Researcher: The target is the transcription regulator PadR N-terminal domain-containing protein from Micrococcaceae.

Target sequence: MEHSKVLQQIKRSMLPAVLLNLLTEEPAHGYSMLNKLEELDVPGVKSGTLYPLLRTMEQSGDIVSDWQITERGPARKIFKITAQGRQSLESINSWLRQFT

Starting minibinder: SLMMQSLRNFQAVVREVASMYRDLVRRRGSAREREEFKSFVIDFLYEFVRAFRAAGFREDAEAVKRLGDALENGSLSLPEVMRKLKKMFLQ

Predicted complex (target, then binder):
Amino acid sequence: MEHSKVLQQIKRSMLPAVLLNLLTEEPAHGYSMLNKLEELDVPGVKSGTLYPLLRTMEQSGDIVSDWQITERGPARKIFKITAQGRQSLESINSWLRQFT
Amino acid sequence: SLMMQSLRNFQAVVREVASMYRDLVRRRGSAREREEFKSFVIDFLYEFVRAFRAAGFREDAEAVKRLGDALENGSLSLPEVMRKLKKMFLQ
């Protein structure tokens, strides 16, 4: 495996946990999460990658979405972490600690 | 679950880096090849720190940062760093 591909893969492997962590702070729209991921320099994460992942996380029960109605423009999806999502993130943290 | 798959994917990447190092040692890589791999491991460890910080795993991120700093400044050798990395996440 190429070195650059390995560096890319380590970034992407934690993407679901990164999204859950962002949502522990506050509910968020998809576009605000895209902006945050860009700040983290996570390659190849665009709307075409992000939204399918958010759908999968919703289907698994880690997050929920709702339509937020705005005075300007169309309604936008807002995503919120669930109690299950908080537990999922905590269990990864506990798992990591048993090895360190 | 999705989170456990994320963890398995993460471990697979760490395992791949460990495998690349093992192969370098077995084929008695040149001094140049060893320096190139050291630079790669430094980059890998700092990307690792970013990922863990972004996910909120602050204590683990700082442990890895100390390992990366030690490799970069020479206080730990590449073999020592690889041993510690495997111990931290693969064993």

Modeller: All structures and binding changes here are computational predictions, unconfirmed by measurement.

Researcher: How is binding affected by A51→Y + G56→Q in the binder?

Modeller: Hardly at all, by prediction. On helix 2, Y51 keeps alanine's contact with target M14 and adds K11 and V42, while Q56 in the loop settles against target N21. Binder F10 and V13 lose target I10, which may offset those gains. The start remains the working design.

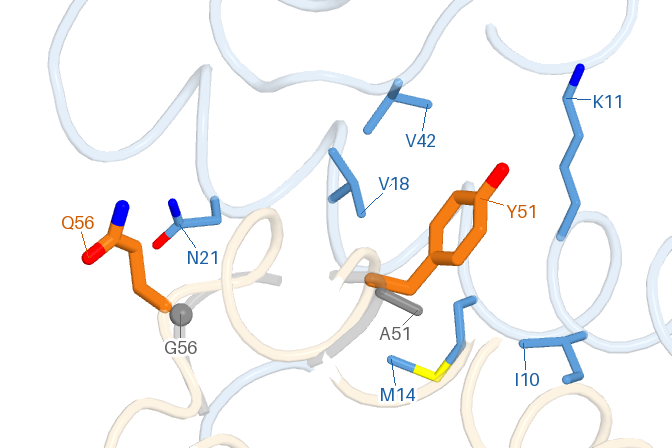
A51→Y + G56→Q near target K11, M14, N21 and V42, with old side chains gray, new ones orange and target residues blue. Only one of the repeated predictions is pictured each time, with dashes for its possible hydrogen bonds; the text goes by what most predictions agree on, which may be fewer bonds.

Researcher: Is V17→Y + R53→S likely to harm binding?

Modeller: Yes, it is predicted to be harmful. Y17 hydrogen-bonds to target H3 and rests on V6, but binder F40 loses target V6 and L7, perhaps crowded by the new ring. S53 also gives up arginine's faint contact with target N21, so either substitution could be responsible.

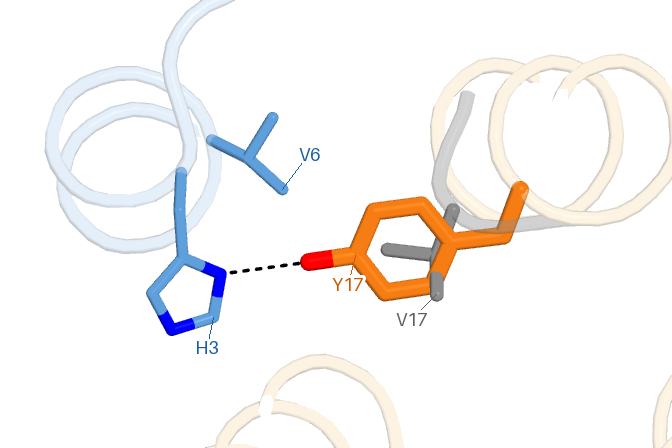
V17→Y beside target H3 and V6.

Researcher: Is S6→M + A51→L better, worse or the same as the working design?

Modeller: Better, in the predictions, and it becomes the working design. On helix 1, M6 trades serine's hydrogen bond to the target S13 backbone for packing against M14, P16, A17 and I92. L51 reaches beyond target M14 to I10, K11 and V42. Both plausibly bury more nonpolar surface, though their contributions cannot be separated.

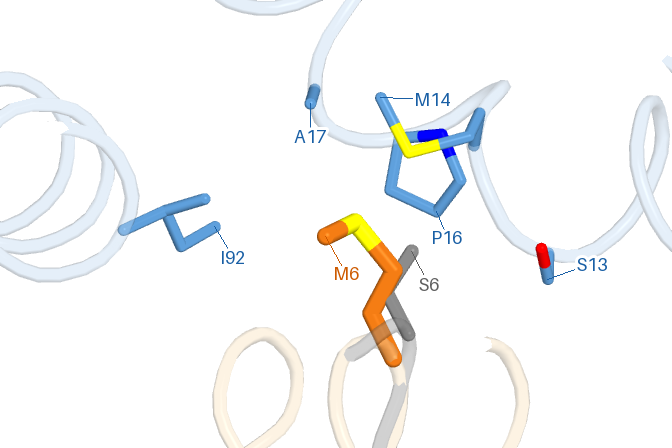
S6→M among target S13, M14, P16, A17 and I92.

Researcher: Would G56→S + E59→D help or hurt the interaction?

Modeller: Neither, as modelled. S56 gains a hydrogen bond to target N21, while the shorter D59 on helix 3 loses glutamate's salt bridge to target R97. One polar interaction may simply replace another.

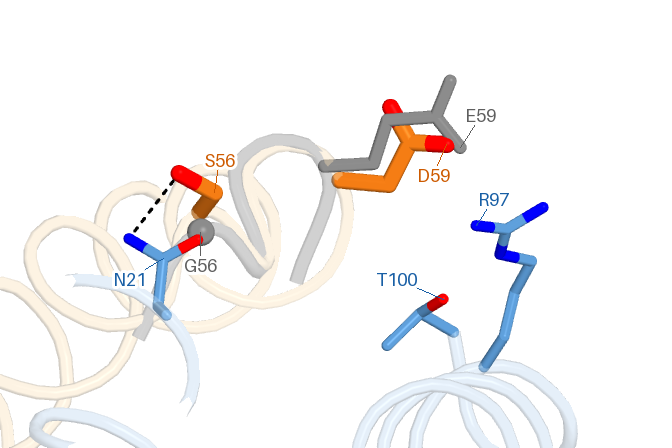
G56→S + E59→D with target N21, R97 and T100.

Researcher: Should I prioritize L2→M + L7→F when choosing binders to make?

Modeller: There is no particular reason to, as predicted binding is unchanged. M2 adds target S60 to T56 and M57, and F7 adds target L96 to I92 and W95. Their helix 1 neighbours M6 and Q11 lose target I92 and W95 respectively, so the packing seems merely redistributed.

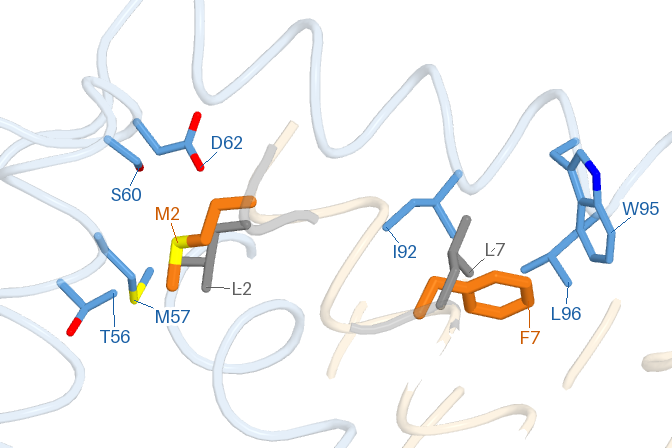
L2→M + L7→F with target T56, M57, S60, I92, W95 and L96.

Researcher: How does F40→S + A54→S affect binding?

Modeller: Negatively, by prediction. On helix 2, F40 covers target H3, V6 and L7, whereas serine offers only a hydrogen bond to H3. S54 retains target V18 and the backbone bond to N21 but loses L40. New polar contacts apparently fail to repay the lost hydrophobic ones.

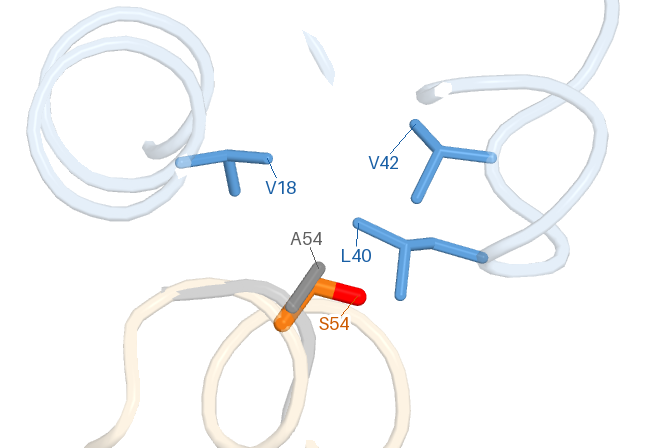
A54→S near target V18, L40 and V42.

Researcher: Is F44→V + K87→R likely to be harmful?

Modeller: No, it is expected to be neutral. V44 keeps target I10 but no longer reaches V6 or L7, suggesting that this helix 2 site can do without a ring. On helix 4, R87 only grazes target F99, as lysine does.

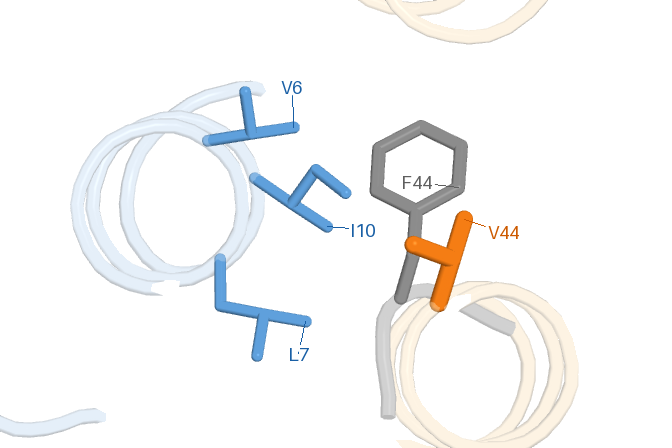
F44→V facing target V6, L7 and I10.

Researcher: Is F37→D + F48→Y better, worse or the same for binding?

Modeller: Worse, as computed. D37 loses a marginal contact with target H3, and Y48 meets target I10 just as phenylalanine does. Binder F10 and E47 lose target M14 and I10 respectively. The direct contacts explain little; added polarity might disturb how helix 2 sits.

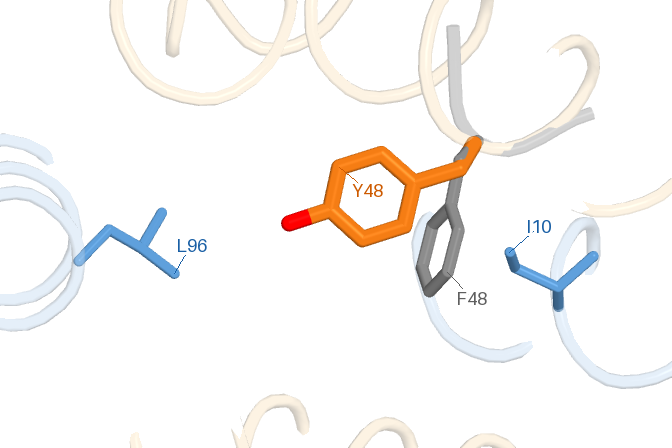
F48→Y with target I10 and L96.

Researcher: Would E47→L + F57→A help or hurt?

Modeller: Neither, according to the predictions. Loop residue F57 spans target M14, A17, L89, I92, N93 and L96, and alanine gives up nearly all of that. L47 adds target L7 to I10 and may compensate, but the contacts don't really explain why so large a loss is tolerated.

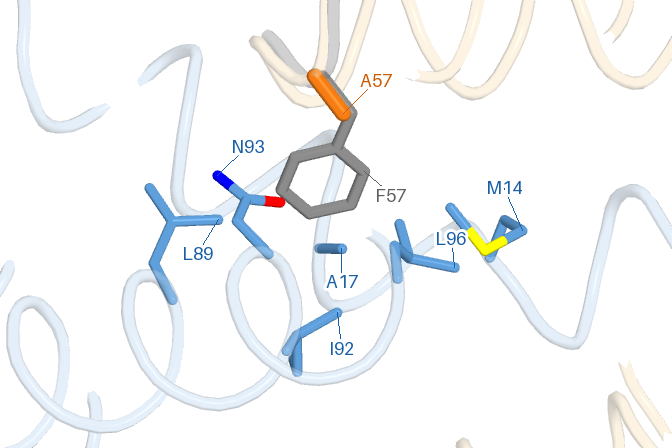
F57→A amid target M14, A17, L89, I92, N93 and L96.

Researcher: Does V13→Q + F89→P deserve priority?

Modeller: No, predicted binding falls. Q13 keeps valine's contacts with target Q9 and I10, though it puts a polar group near that isoleucine. P89 loses the ring's contact with target L96 and only brushes F99. Proline may also distort helix 4.

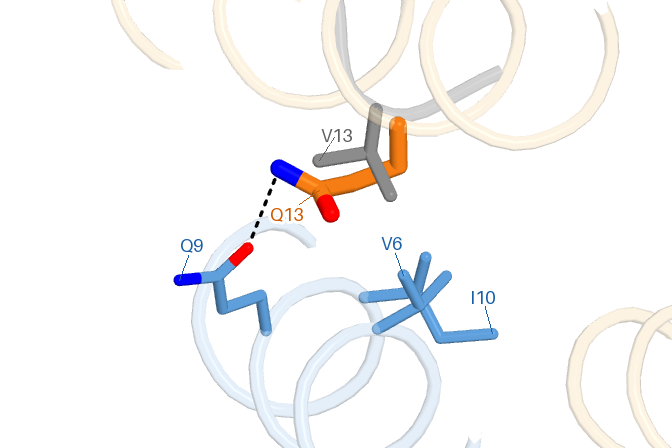
V13→Q beside target V6, Q9 and I10.

Researcher: How is binding affected by M3→L + F40→Y?

Modeller: Very negatively, in the predictions. M3 on helix 1 lies against target P16, L20, S88 and I92, while leucine keeps only I92, and binder M6 loses target P16 and A17. Y40 holds target H3 and V6 but not L7. Loosening two patches at once could explain the large drop.

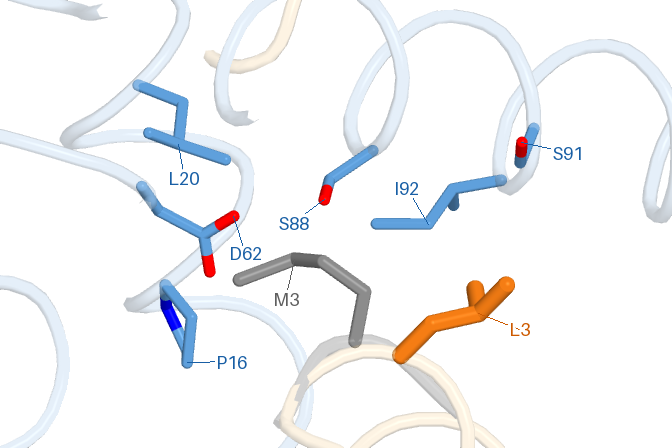
M3→L near target P16, L20, S88 and I92.

Researcher: Is M3→E + V13→W likely to harm binding?

Modeller: Yes, harm is expected. E3 touches target S91 and I92 but leaves P16, L20 and S88, and a charge probably suits that largely nonpolar patch poorly. W13 adds target M1 and V6 to Q9 and I10 without rescuing the pair.

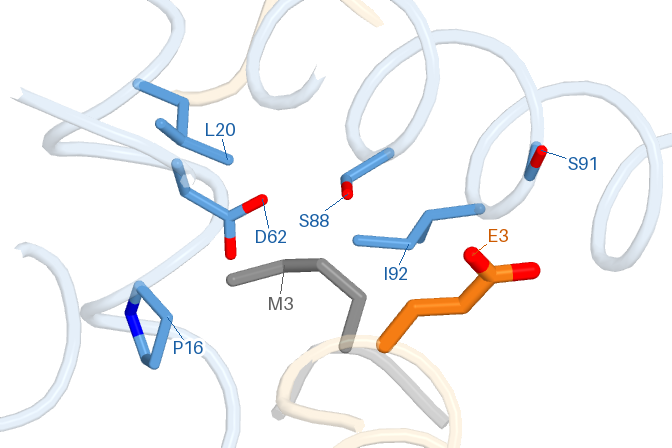
M3→E near target P16, L20, S88, S91 and I92.

Researcher: How does L7→M + A55→L compare with the working design?

Modeller: Its computed binding is far worse. M7 keeps target W95 but loses I92. At the end of helix 2, L55 touches the same target residues as alanine, A17 and V18, while binder F57 loses target M14 and A17, and binder L51 loses target I10. The extra bulk may wedge the surfaces apart.

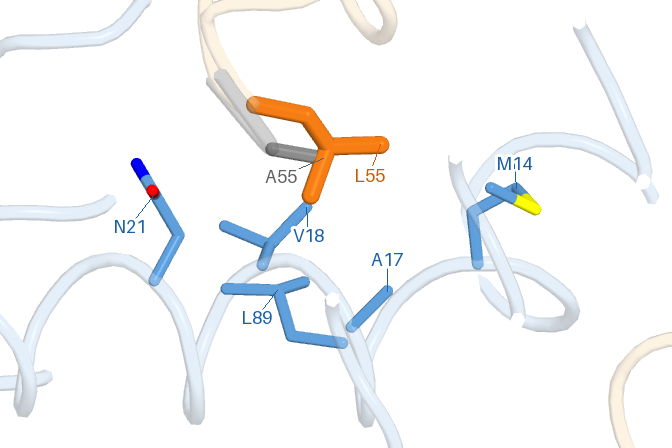
A55→L with target M14, A17, V18 and N21.

Researcher: Would F48→I + D60→P help or hurt the interaction?

Modeller: It is predicted to help, so both join M6 and L51 in the working design. On helix 3, P60 extends aspartate's contact with target L96 to R97 and T100, and binder E59 and M88 gain packing on those two respectively. I48 draws back from target I10. A closer fit at the target's C-terminal end is a plausible cause, although neither substitution is seen alone.

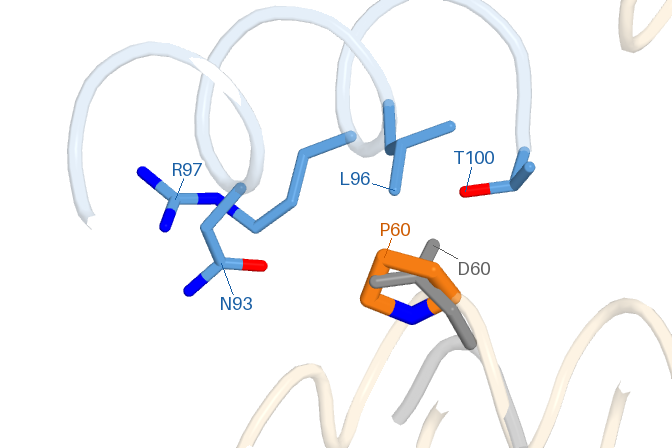
D60→P beside target N93, L96, R97 and T100.

Researcher: Should I prioritize N9→H + Q11→R?

Modeller: Not especially, since modelled binding stays level. H9 leans on target S13, which asparagine only skims, and R11 loses glutamine's slight contact with target W95. Both helix 1 positions appear peripheral.

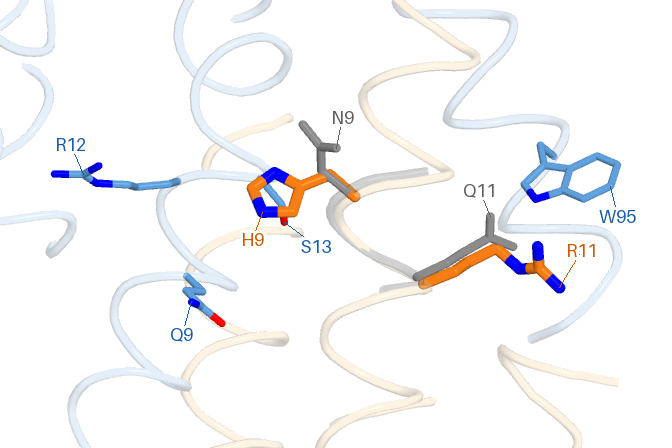
N9→H + Q11→R with target Q9, R12, S13 and W95.

Researcher: What does F44→M + E47→W do to binding?

Modeller: Very little, by prediction. M44 keeps target L7 but loses V6 and I10. W47 still lies along target K11, without glutamate's salt bridge. That charge pair seems dispensable here, perhaps because tryptophan can cover the lysine's hydrocarbon stem.

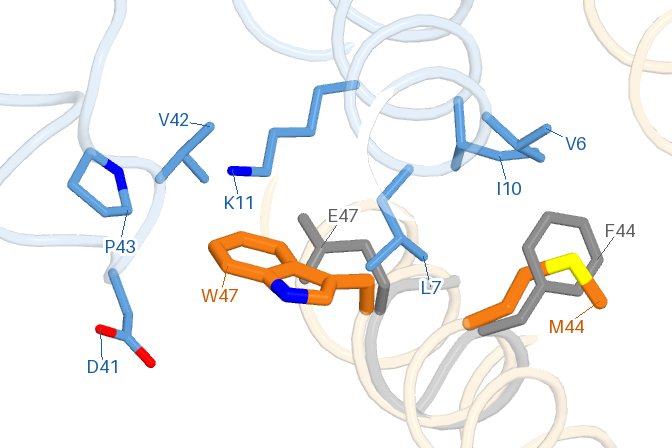
F44→M + E47→W facing target V6, L7, I10 and K11.

Researcher: Is F44→D + M88→A likely to be harmful?

Modeller: Yes, predicted binding weakens. D44 hydrogen-bonds to target H3 and keeps I10, losing V6 and L7. Valine sheds the same two in a neutral design, so charge beside this nonpolar patch is a likelier problem than size. A88 also swaps methionine's contact with target T100 for F99 and may contribute.

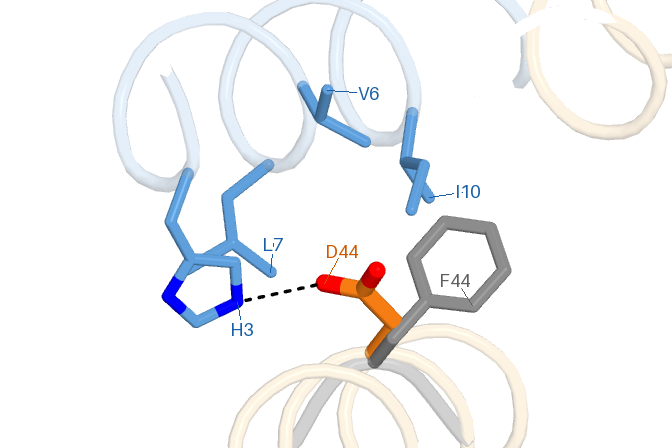
F44→D with target H3, V6, L7 and I10.

Researcher: Is M3→I + A55→D better, worse or the same as the working design?

Modeller: Worse, as modelled. I3 retains target S88 and I92 but misses P16 and L20, suggesting that a branched chain lacks methionine's reach. D55 hydrogen-bonds to the target V18 backbone, yet places a charge against nonpolar A17 and V18, and binder F57 loses target M14.

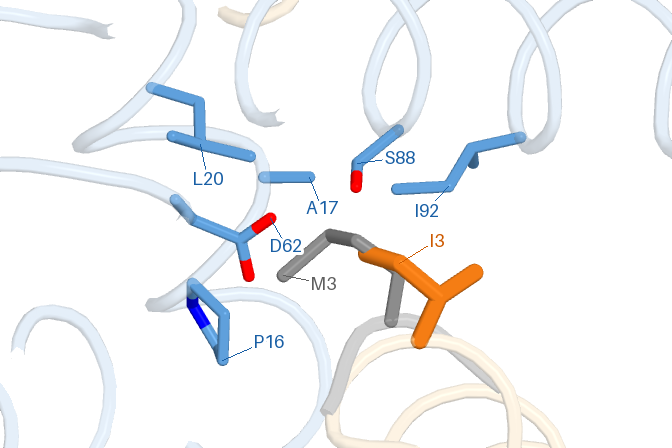
M3→I near target P16, L20, S88 and I92.

Researcher: Would E16→D + F52→L help or hurt?

Modeller: Neither is expected. D16 comes just within reach of target M1 and Q9, where glutamate has no stable contact. L52 only skims target M14 and L96, against which phenylalanine packs. Binder F57 also covers both, which may cushion the loss.

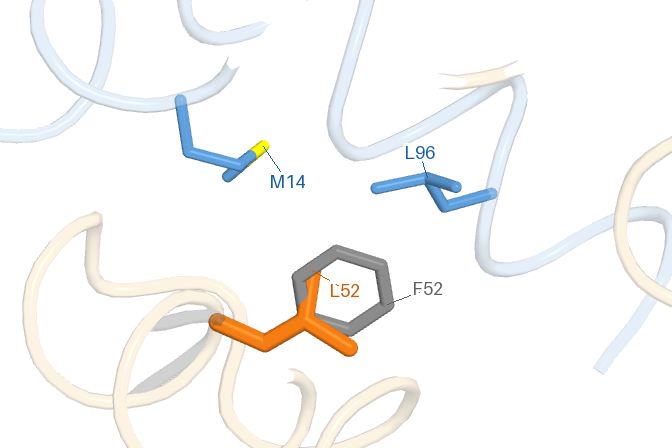
F52→L with target M14 and L96.

Researcher: Which design ranks best overall?

Modeller: The one carrying S6→M + F48→I + A51→L + D60→P. It is predicted to bind far better than the start, with a confidently modelled interface.

Its sequence: SLMMQMLRNFQAVVREVASMYRDLVRRRGSAREREEFKSFVIDFLYEIVRLFRAAGFREPAEAVKRLGDALENGSLSLPEVMRKLKKMFLQ

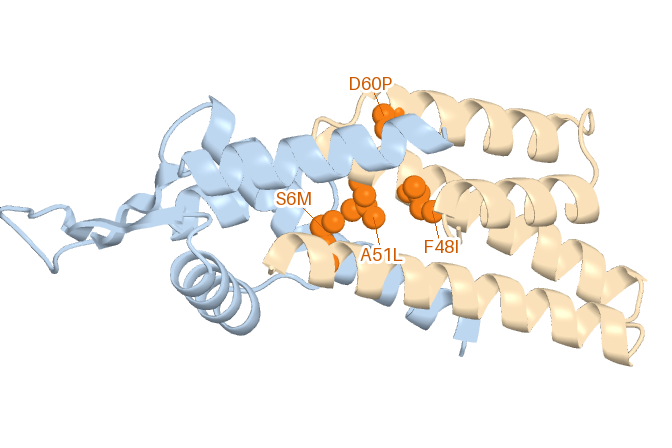
The whole final complex, with the target pale blue, the binder pale orange and side chains that differ from the start as orange spheres.

Researcher: What does this target want from a binder?

Modeller: The predictions favor nonpolar coverage of its helices, though paired substitutions make each position's role an inference. Long, flexible methionines suit binder positions 3 and 6, around target P16 and I92. Leucine suits 51, joining binder F10, F52 and F57 around target M14. Binder F40 covers target H3, V6 and L7, while binder P60, M88 and F89 together engage target L96, R97 and T100. Alanine suits 54 and 55, close against target V18.

Binder position 44 accepts several hydrophobic side chains, and 47, 52, 56 and even 57 tolerate change in the pairs considered. The predictions favor avoiding branching or charge at 3, bulk or charge at 55, serine or tyrosine at 40, aspartate at 44 and proline at 89, and they give no reason to trade nonpolar packing for an extra hydrogen bond.